Nanobody design against a DUF4142 domain-containing protein from Mucilaginibacter

Target sequence: MNKANLIITLLLTIVVAANARSWQQKFERSAFYKAMASGKVDDVDEQLTLAGNTPGHEAYEGVLLMRKAGLVGRPKDKLKYFKAGRLKFQTAFAADSNNTEYRFLRLAIQEKAPKIVKYHSNINDDKQFIIAHYKTLPPVVQQAVTEYSKTSKVLHPADL

Starting nanobody, numbered sequentially along the chain: QVQLQESGGGLVQAGGSLRLSCAASGNIDSSNAMGWYRQAPGKERELVAGIVSFVSPNYADSVKGRFTISRDNAKNTVYLQMNSLKPEDTAVYYCAVIPLNFGSPDNDVDYWGQGTQVTVSS

Every structure and outcome here is a computational prediction, and none has been measured in an experiment.

Step 1. Q: Is predicted binding to the target enhanced by the F54N, L100I variant? A: No, it is greatly diminished. In the starting design, Phe54 in CDR2 lies against target Leu79, Phe82, Lys83 and Val117. Leu100 in CDR3 rests on target Pro75 and Leu79, and its backbone hydrogen-bonds to Lys78. The variant cannot be placed reliably on the target. Polar asparagine seems a poor substitute on a largely hydrophobic patch, though the two changes are not separated here.

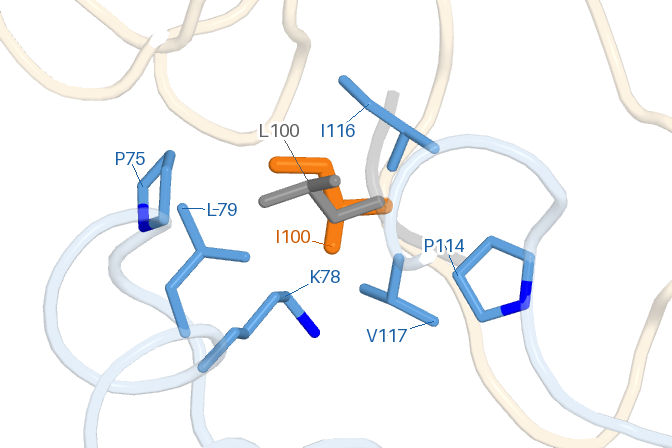
L100I near target Pro75, Lys78 and Leu79, with the old side chain gray, the new one orange and target residues blue. Only one of the repeated predictions is pictured each time, with dashes for its possible hydrogen bonds; some don't hold up in repeat predictions, and the text doesn't count them.

Step 2. Q: Good or bad for predicted binding: V52D? A: Very bad. Val52 in CDR2 sits against target Leu79 and Ile116, and with aspartate there, no dependable complex emerges. Burying a carboxylate between hydrocarbon side chains probably strips it of water without supplying a partner for its charge.

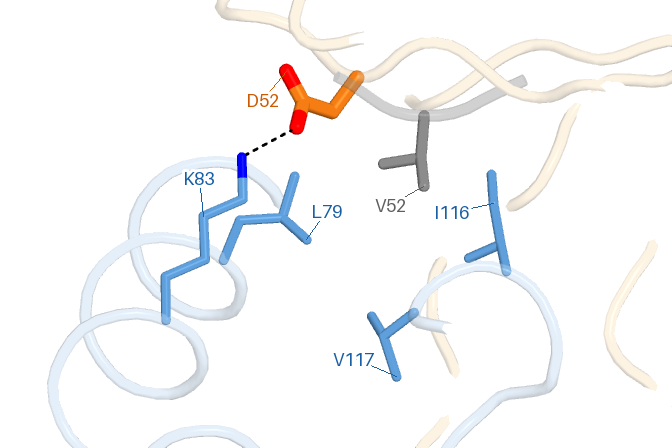
V52D near target Leu79, Lys83, Ile116 and Val117.

Step 3. Q: Could F54I, V55Q, S56Q and N101M give the binder a tighter predicted hold on the target? A: No, a much looser one. In CDR2, Phe54 covers the patch around target Leu79, Val55 lies on Val117 and Lys118, and Ser56 hydrogen-bonds to Lys118. Asn101 in CDR3 only grazes target Lys112, Ala113 and Pro114. The variant's position on the target is uncertain. Long, polar glutamines may spoil the fit around Lys118, but no single change can be blamed.

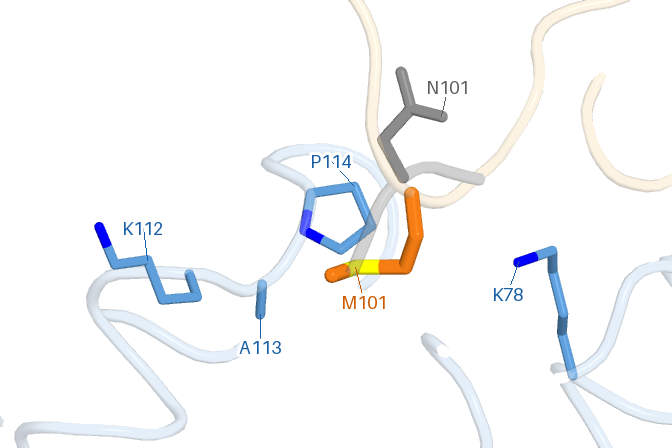
N101M, overlaid on the earlier design's pose, near target Lys78, Lys112, Ala113 and Pro114.

Step 4. Q: Where does the S31Y variant stand relative to the running best in predicted binding? A: Ahead, and it becomes the running best. Ser31 in CDR1 touches only target Lys76, whereas Tyr31 spreads across Pro75, Lys76 and Leu79. The ring plausibly covers nonpolar helix surface that serine cannot reach. The gain comes even though binder Phe54 loses touch with target Phe82 and Val117, and Ser56 gives up its backbone hydrogen bond to Lys118.

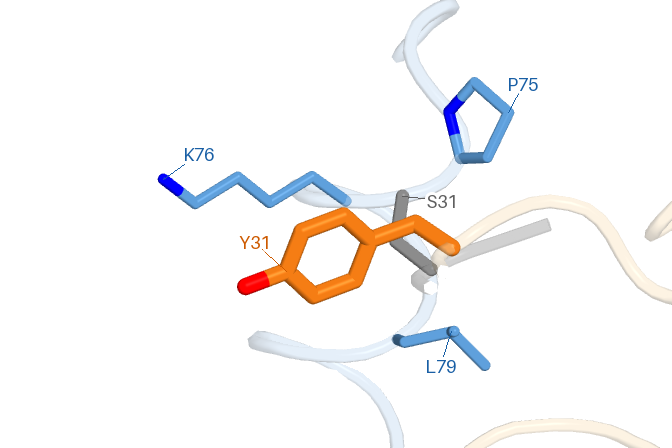
S31Y beside target Pro75, Lys76 and Leu79.

Step 5. Q: How is the I51R, D106Y variant predicted to fare against the running best? A: It fares worse. Position 51 in CDR2 merely brushes target Ile116, whether as isoleucine or arginine. Asp106 in CDR3 is lightly in touch with target Lys115, while Tyr106 finds no lasting partner, and binder Phe102 comes away from Lys78. Removing a negative charge near a lysine-rich surface while adding a positive one may be unfavorable, but these small contact shifts do not settle the cause.

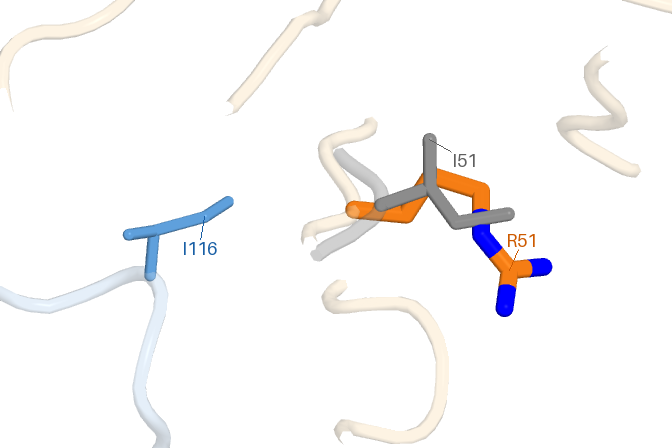
I51R near target Ile116.

Step 6. Q: Do A33I and V52W compromise predicted binding relative to the running best? A: Yes, severely. Position 33 in CDR1 keeps its contact with target Ile116. Trp52 retains valine's contact with target Leu79, but trades Ile116 for Phe82 and Val117. Binder Leu100 shifts from Pro75 and Leu79 to Phe82, and Phe102 leaves Ala69. New contacts from binder Asn32 to Pro75 and from Asn58 to the Lys115 backbone do not compensate. The added bulk seems to push neighboring loops out of place.

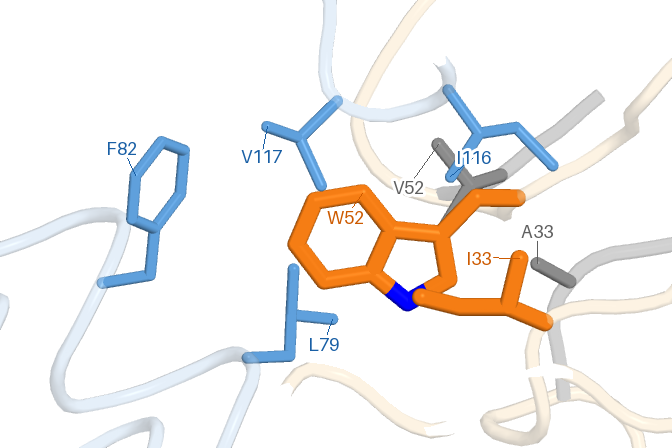
V52W and A33I near target Leu79, Phe82, Ile116 and Val117.

Step 7. Q: Is predicted binding enhanced by the N32L, A33P, F54I, D110A variant? A: Yes, enhanced, and all four changes are carried forward. In CDR1, Leu32 settles onto target Pro75, which asparagine only skims, and Pro33 keeps alanine's contact with Ile116. Ile54 meets target Leu79, Lys83 and Val117, where Phe54 in the previous best meets only Lys83. Position 110 in CDR3 has no stable target contact either way. Binder Asp29 reaches Pro75 and Ser56 regains its backbone bond to Lys118, although Phe102 leaves Lys78. Closer nonpolar packing is a likely reason, with the credit belonging to the group.

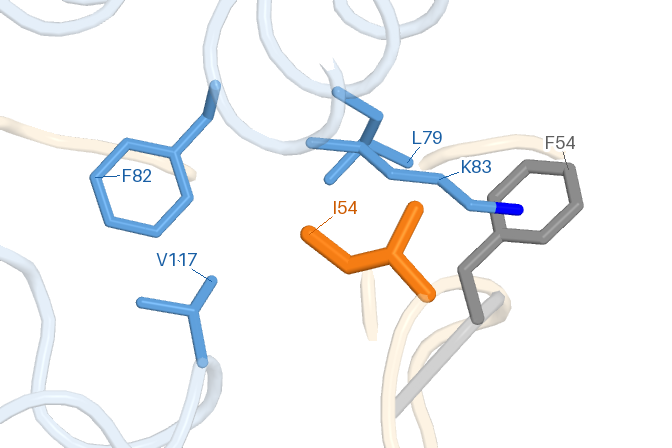
F54I near target Leu79, Phe82, Lys83 and Val117.

Step 8. Q: Good or bad for predicted binding: N101R with N107D? A: Decidedly bad. Both lie in CDR3. Asn101 skims target Lys112 and Pro114, and arginine adds only a faint touch on Gly70. Asn107 rests against target Pro114, but Asp107 makes no consistent contact. That loss, or a positive charge near Lys112, may contribute, though neither clearly explains so large a drop.

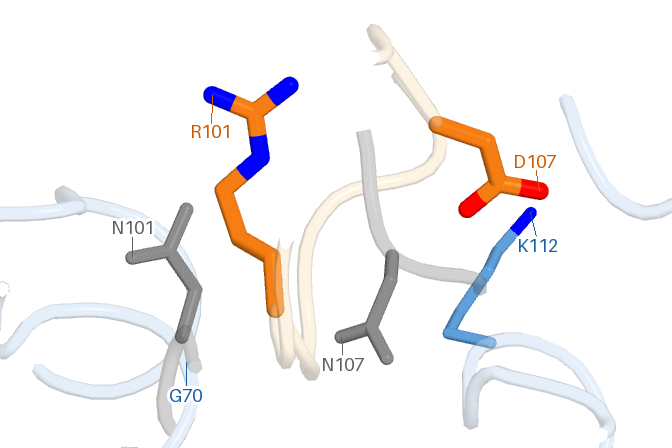
N107D and N101R near target Gly70 and Lys112, with the old binder overlaid on the new pose.

Step 9. Q: Could S56Y give the binder a tighter predicted hold? A: No, a far looser one. Ser56 hydrogen-bonds to target Lys118 through both backbone and side chain. Tyr56 makes neither bond and only grazes Lys83. Binder Ile54 loses target Leu79, Lys83 and Val117, and although Ile98 gains Ile116, binder Lys64 now lies near the like-charged Lys118. This lone change suggests that a small hydrogen-bonding residue at 56 helps seat CDR2.

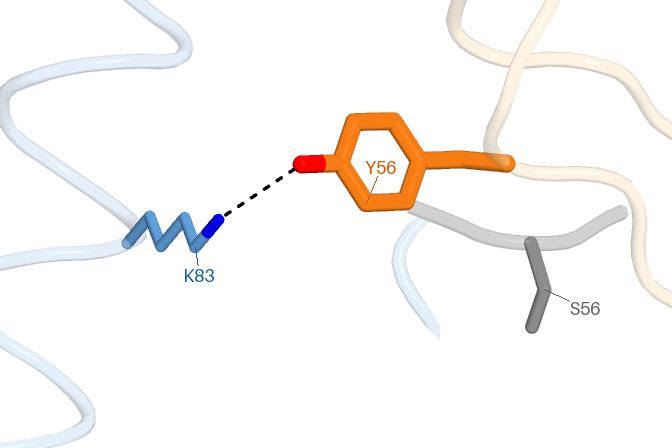
S56Y near target Lys83, with the old binder overlaid on the new pose.

Step 10. Q: Where does the Y31W, L32A, I98N, S104A variant stand in predicted binding? A: Far behind the running best. Trp31 keeps target Pro75 and Lys76 but misses Leu79, and Ala32 hardly reaches Pro75. In CDR3, Asn98 lies closer against target Ile116 than isoleucine does, while Ala104 loses serine's slight touch on Lys112. Binder Phe102 gains Lys112, but Ile54 loses Val117 and Ser56 its backbone bond to Lys118. Thinner CDR1 coverage of the helix is one plausible cause.

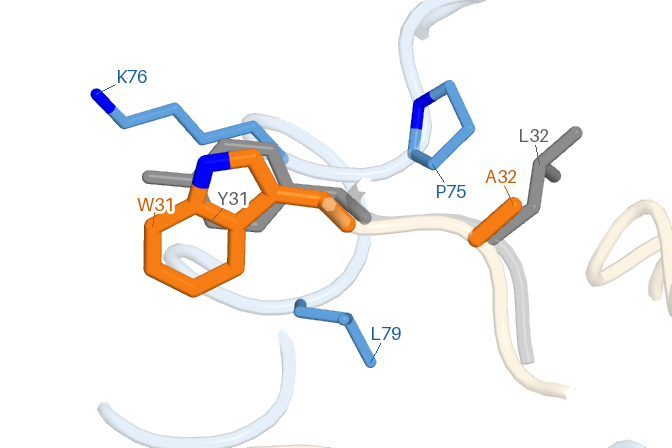
Y31W and L32A beside target Pro75, Lys76 and Leu79.

Step 11. Q: How is the G50F, I51V, N58W, N107Q variant predicted to fare against the running best? A: Much worse. In CDR2, Gly50 and Ile51 lie at the fringe of target Ile116, while Asn58 hydrogen-bonds to its backbone and leans on both Ile116 and Lys118. Binder Asn107 rests on Pro114. No trustworthy arrangement is found for the variant. Two large rings could crowd Ile116, and tryptophan is unlikely to reproduce the asparagine's hydrogen bond.

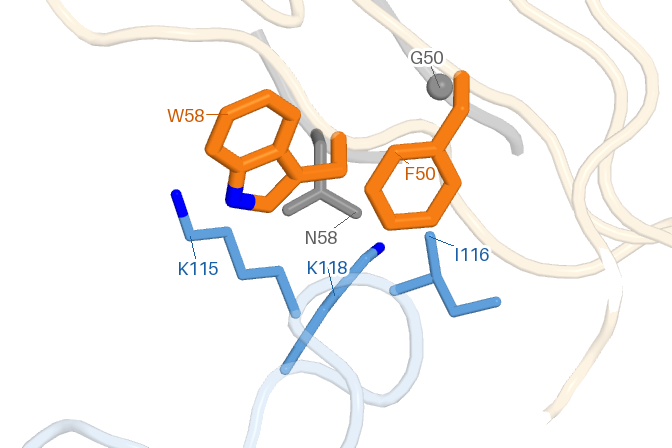
N58W and G50F near target Lys115, Ile116 and Lys118.

Step 12. Q: Do L100Y and P105A compromise predicted binding? A: Yes, heavily. Leu100 nestles against target Pro75, Lys78 and Leu79, while Pro105, also in CDR3, lightly touches Glu111, Ala113 and Lys115. The variant has no well-defined docking position. Tyrosine may be too large for the leucine's space, and losing proline may loosen the loop; either could be responsible.

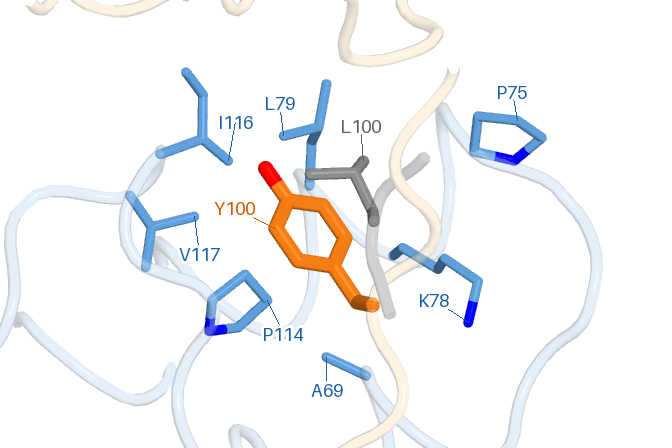
L100Y near target Pro75, Lys78, Leu79 and surrounding residues.

Step 13. Q: Is predicted binding enhanced by the S56I, I98R, P105A, D106S variant? A: No, it is sharply diminished. In the running best, Ser56 hydrogen-bonds to target Lys118 and Asp106 forms a salt bridge with Lys115. Binder Ile98 brushes Ile116, and Pro105 brushes Glu111, Ala113 and Lys115. The variant's placement is unreliable. Isoleucine has no hydroxyl and serine no charge, so weakened pairing with both lysines is a reasonable suspect.

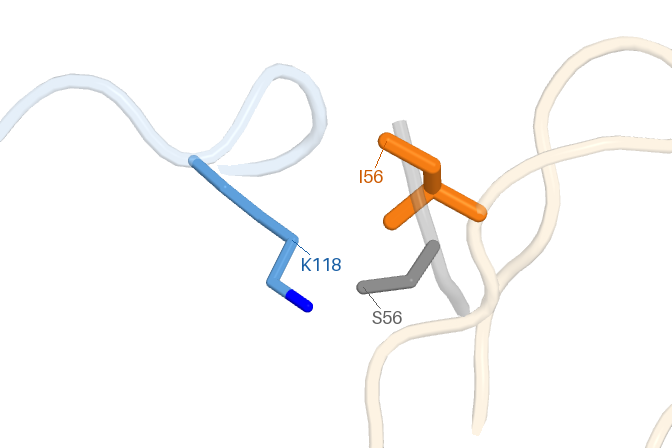
S56I, overlaid on the earlier design's pose, near target Lys118.

Step 14. Q: Good or bad for predicted binding: P99K with L100I? A: Good, and the pair joins the running best. Position 99 in CDR3 has no persistent target contact as proline or lysine, and Ile100 covers the same target Pro75, Lys78 and Leu79 as leucine. The difference appears further along, where binder Asn107 now hydrogen-bonds to the backbone of target Lys115 and Ile116. The pair may let the loop settle differently. Its success also points toward F54N as the likelier problem in step 1.

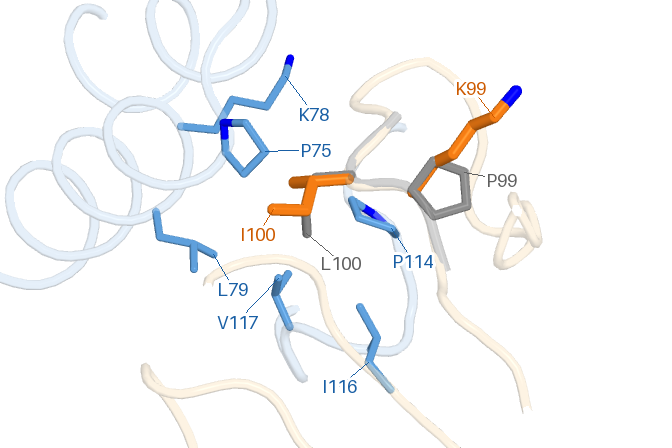
L100I and P99K near target Pro75, Lys78, Leu79, Pro114, Ile116 and Val117.

Step 15. Q: Could S56W and F102Y give the binder a tighter predicted hold? A: No, a much looser one. Trp56 abandons the hydrogen bonds to target Lys118 and lies on Lys83. Phe102 in CDR3 fits against target Ala69, Gly70, Phe82, Ala113 and Pro114, whereas Tyr102 only skims Met66, Gly70 and Lys112. As in step 9, binder Ile54 loses its packing and Ile98 gains Ile116. The added hydroxyl may suit this nonpolar site poorly, but the ring at 56 could explain the drop by itself.

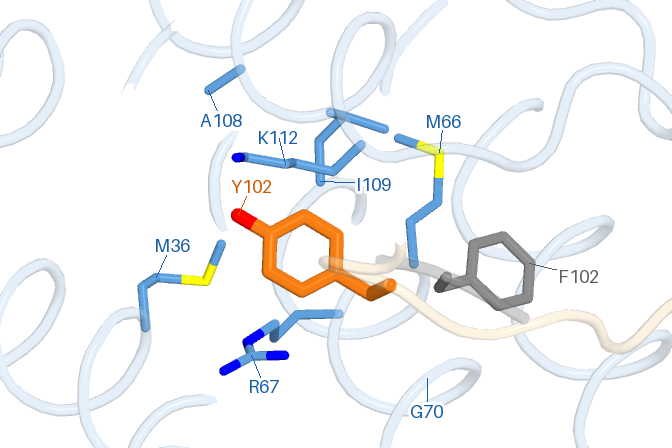
F102Y near target Met66, Gly70, Lys112 and surrounding residues.

Step 16. Q: Where does the Y31S, I54F, I100L, A110D variant stand in predicted binding? A: Well behind the running best. All four changes restore starting residues. Ser31 loses target Pro75 and scarcely reaches Lys76 and Leu79. Phe54 adds target Phe82 to isoleucine's contacts, Leu100 keeps the same partners, and position 110 still has none. Binder Asp29 leaves Pro75, and Phe102 trades Ala113 for Lys78. Given step 4, losing the tyrosine probably accounts for part of the decline.

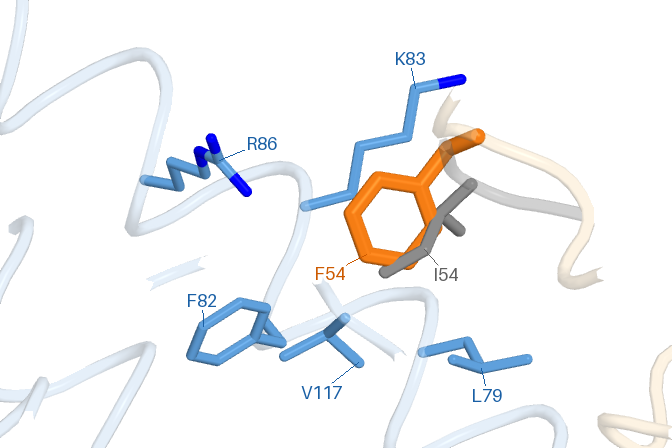
I54F near target Leu79, Phe82, Lys83, Arg86 and Val117.

Step 17. Q: How is the I51P, I98L, G103L, S104P variant predicted to fare against the running best? A: Far worse. Binder Ile51 and Ile98 are marginal neighbors of target Ile116. In CDR3, Gly103 forms a backbone-to-backbone hydrogen bond with target Lys112, and Ser104 grazes Lys112, Ala113 and Pro114. No convincing complex is obtained for the variant. Replacing flexible glycine and introducing two prolines may rule out backbone shapes that the loops need.

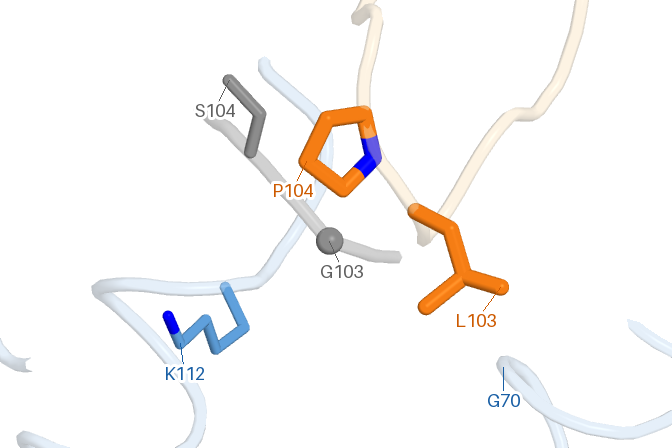
G103L and S104P near target Gly70 and Lys112.

Step 18. Q: Do I51L and G103I compromise predicted binding? A: Yes, they compromise it. Leu51 loses isoleucine's faint contact with target Ile116, and Ile103 only brushes Lys112, without glycine's backbone bond. Binder Asn58 and Ile98 gain packing on Ile116, but CDR1 slips: Asp29 leaves target Pro75, Tyr31 leaves Leu79 and Pro33 leaves Ile116. Glycine may permit a turn that branched residues resist, although position 51 changes alongside it both here and in step 17.

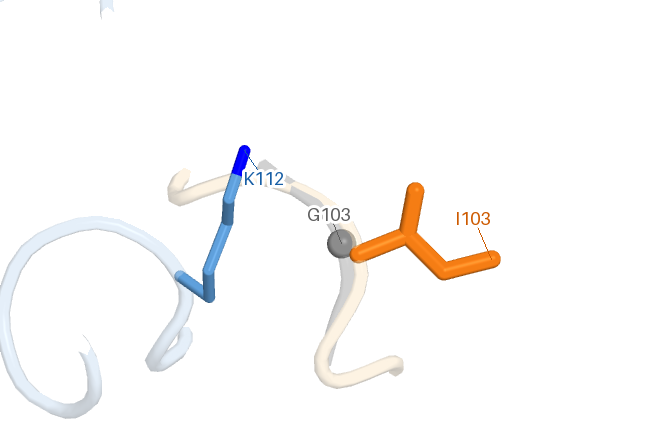
G103I beside target Lys112.

The best design overall comes from step 14 and carries S31Y, N32L, A33P, F54I, P99K, L100I and D110A. It is predicted to bind far better than the starting nanobody, with a confidently modelled interface.

Final sequence: QVQLQESGGGLVQAGGSLRLSCAASGNIDSYLPMGWYRQAPGKERELVAGIVSIVSPNYADSVKGRFTISRDNAKNTVYLQMNSLKPEDTAVYYCAVIKINFGSPDNDVAYWGQGTQVTVSS

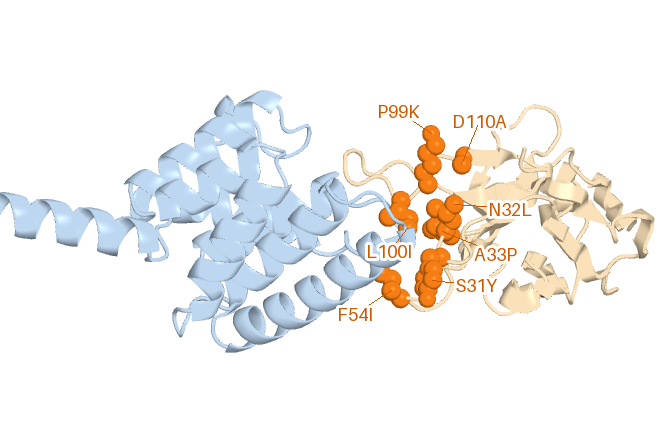
The final complex, with the target pale blue, the binder pale orange and side chains that differ from the start as orange spheres.

For this target, the predictions favor nonpolar coverage of the helix surface around Pro75 and Leu79, extending to Ile116 and Val117. Binder Tyr31 has the clearest individual support. Leu32, Pro33, Ile54 and Ile100 also suit this surface, though each arrives with other changes. Position 52 appears to need a compact hydrophobic residue such as valine, and Phe102 fits the site lined by target Ala69, Gly70, Phe82, Ala113 and Pro114.

Along the target stretch from Lys112 to Lys118, the predictions favor small residues and hydrogen bonds. Binder Ser56 and the backbone of Pro57 bond to Lys118, with Val55 packed alongside, while Gly103, Pro105, Asn58 and Asn107 bond to the target's backbone.

The clearest things to avoid are a negative charge at binder position 52 and a large ring at 56. On evidence from combined changes only, the predictions also disfavor asparagine at 54, aromatic bulk at 50, 52, 58 or 100, branched residues at 103 and loss of the aspartate at 106.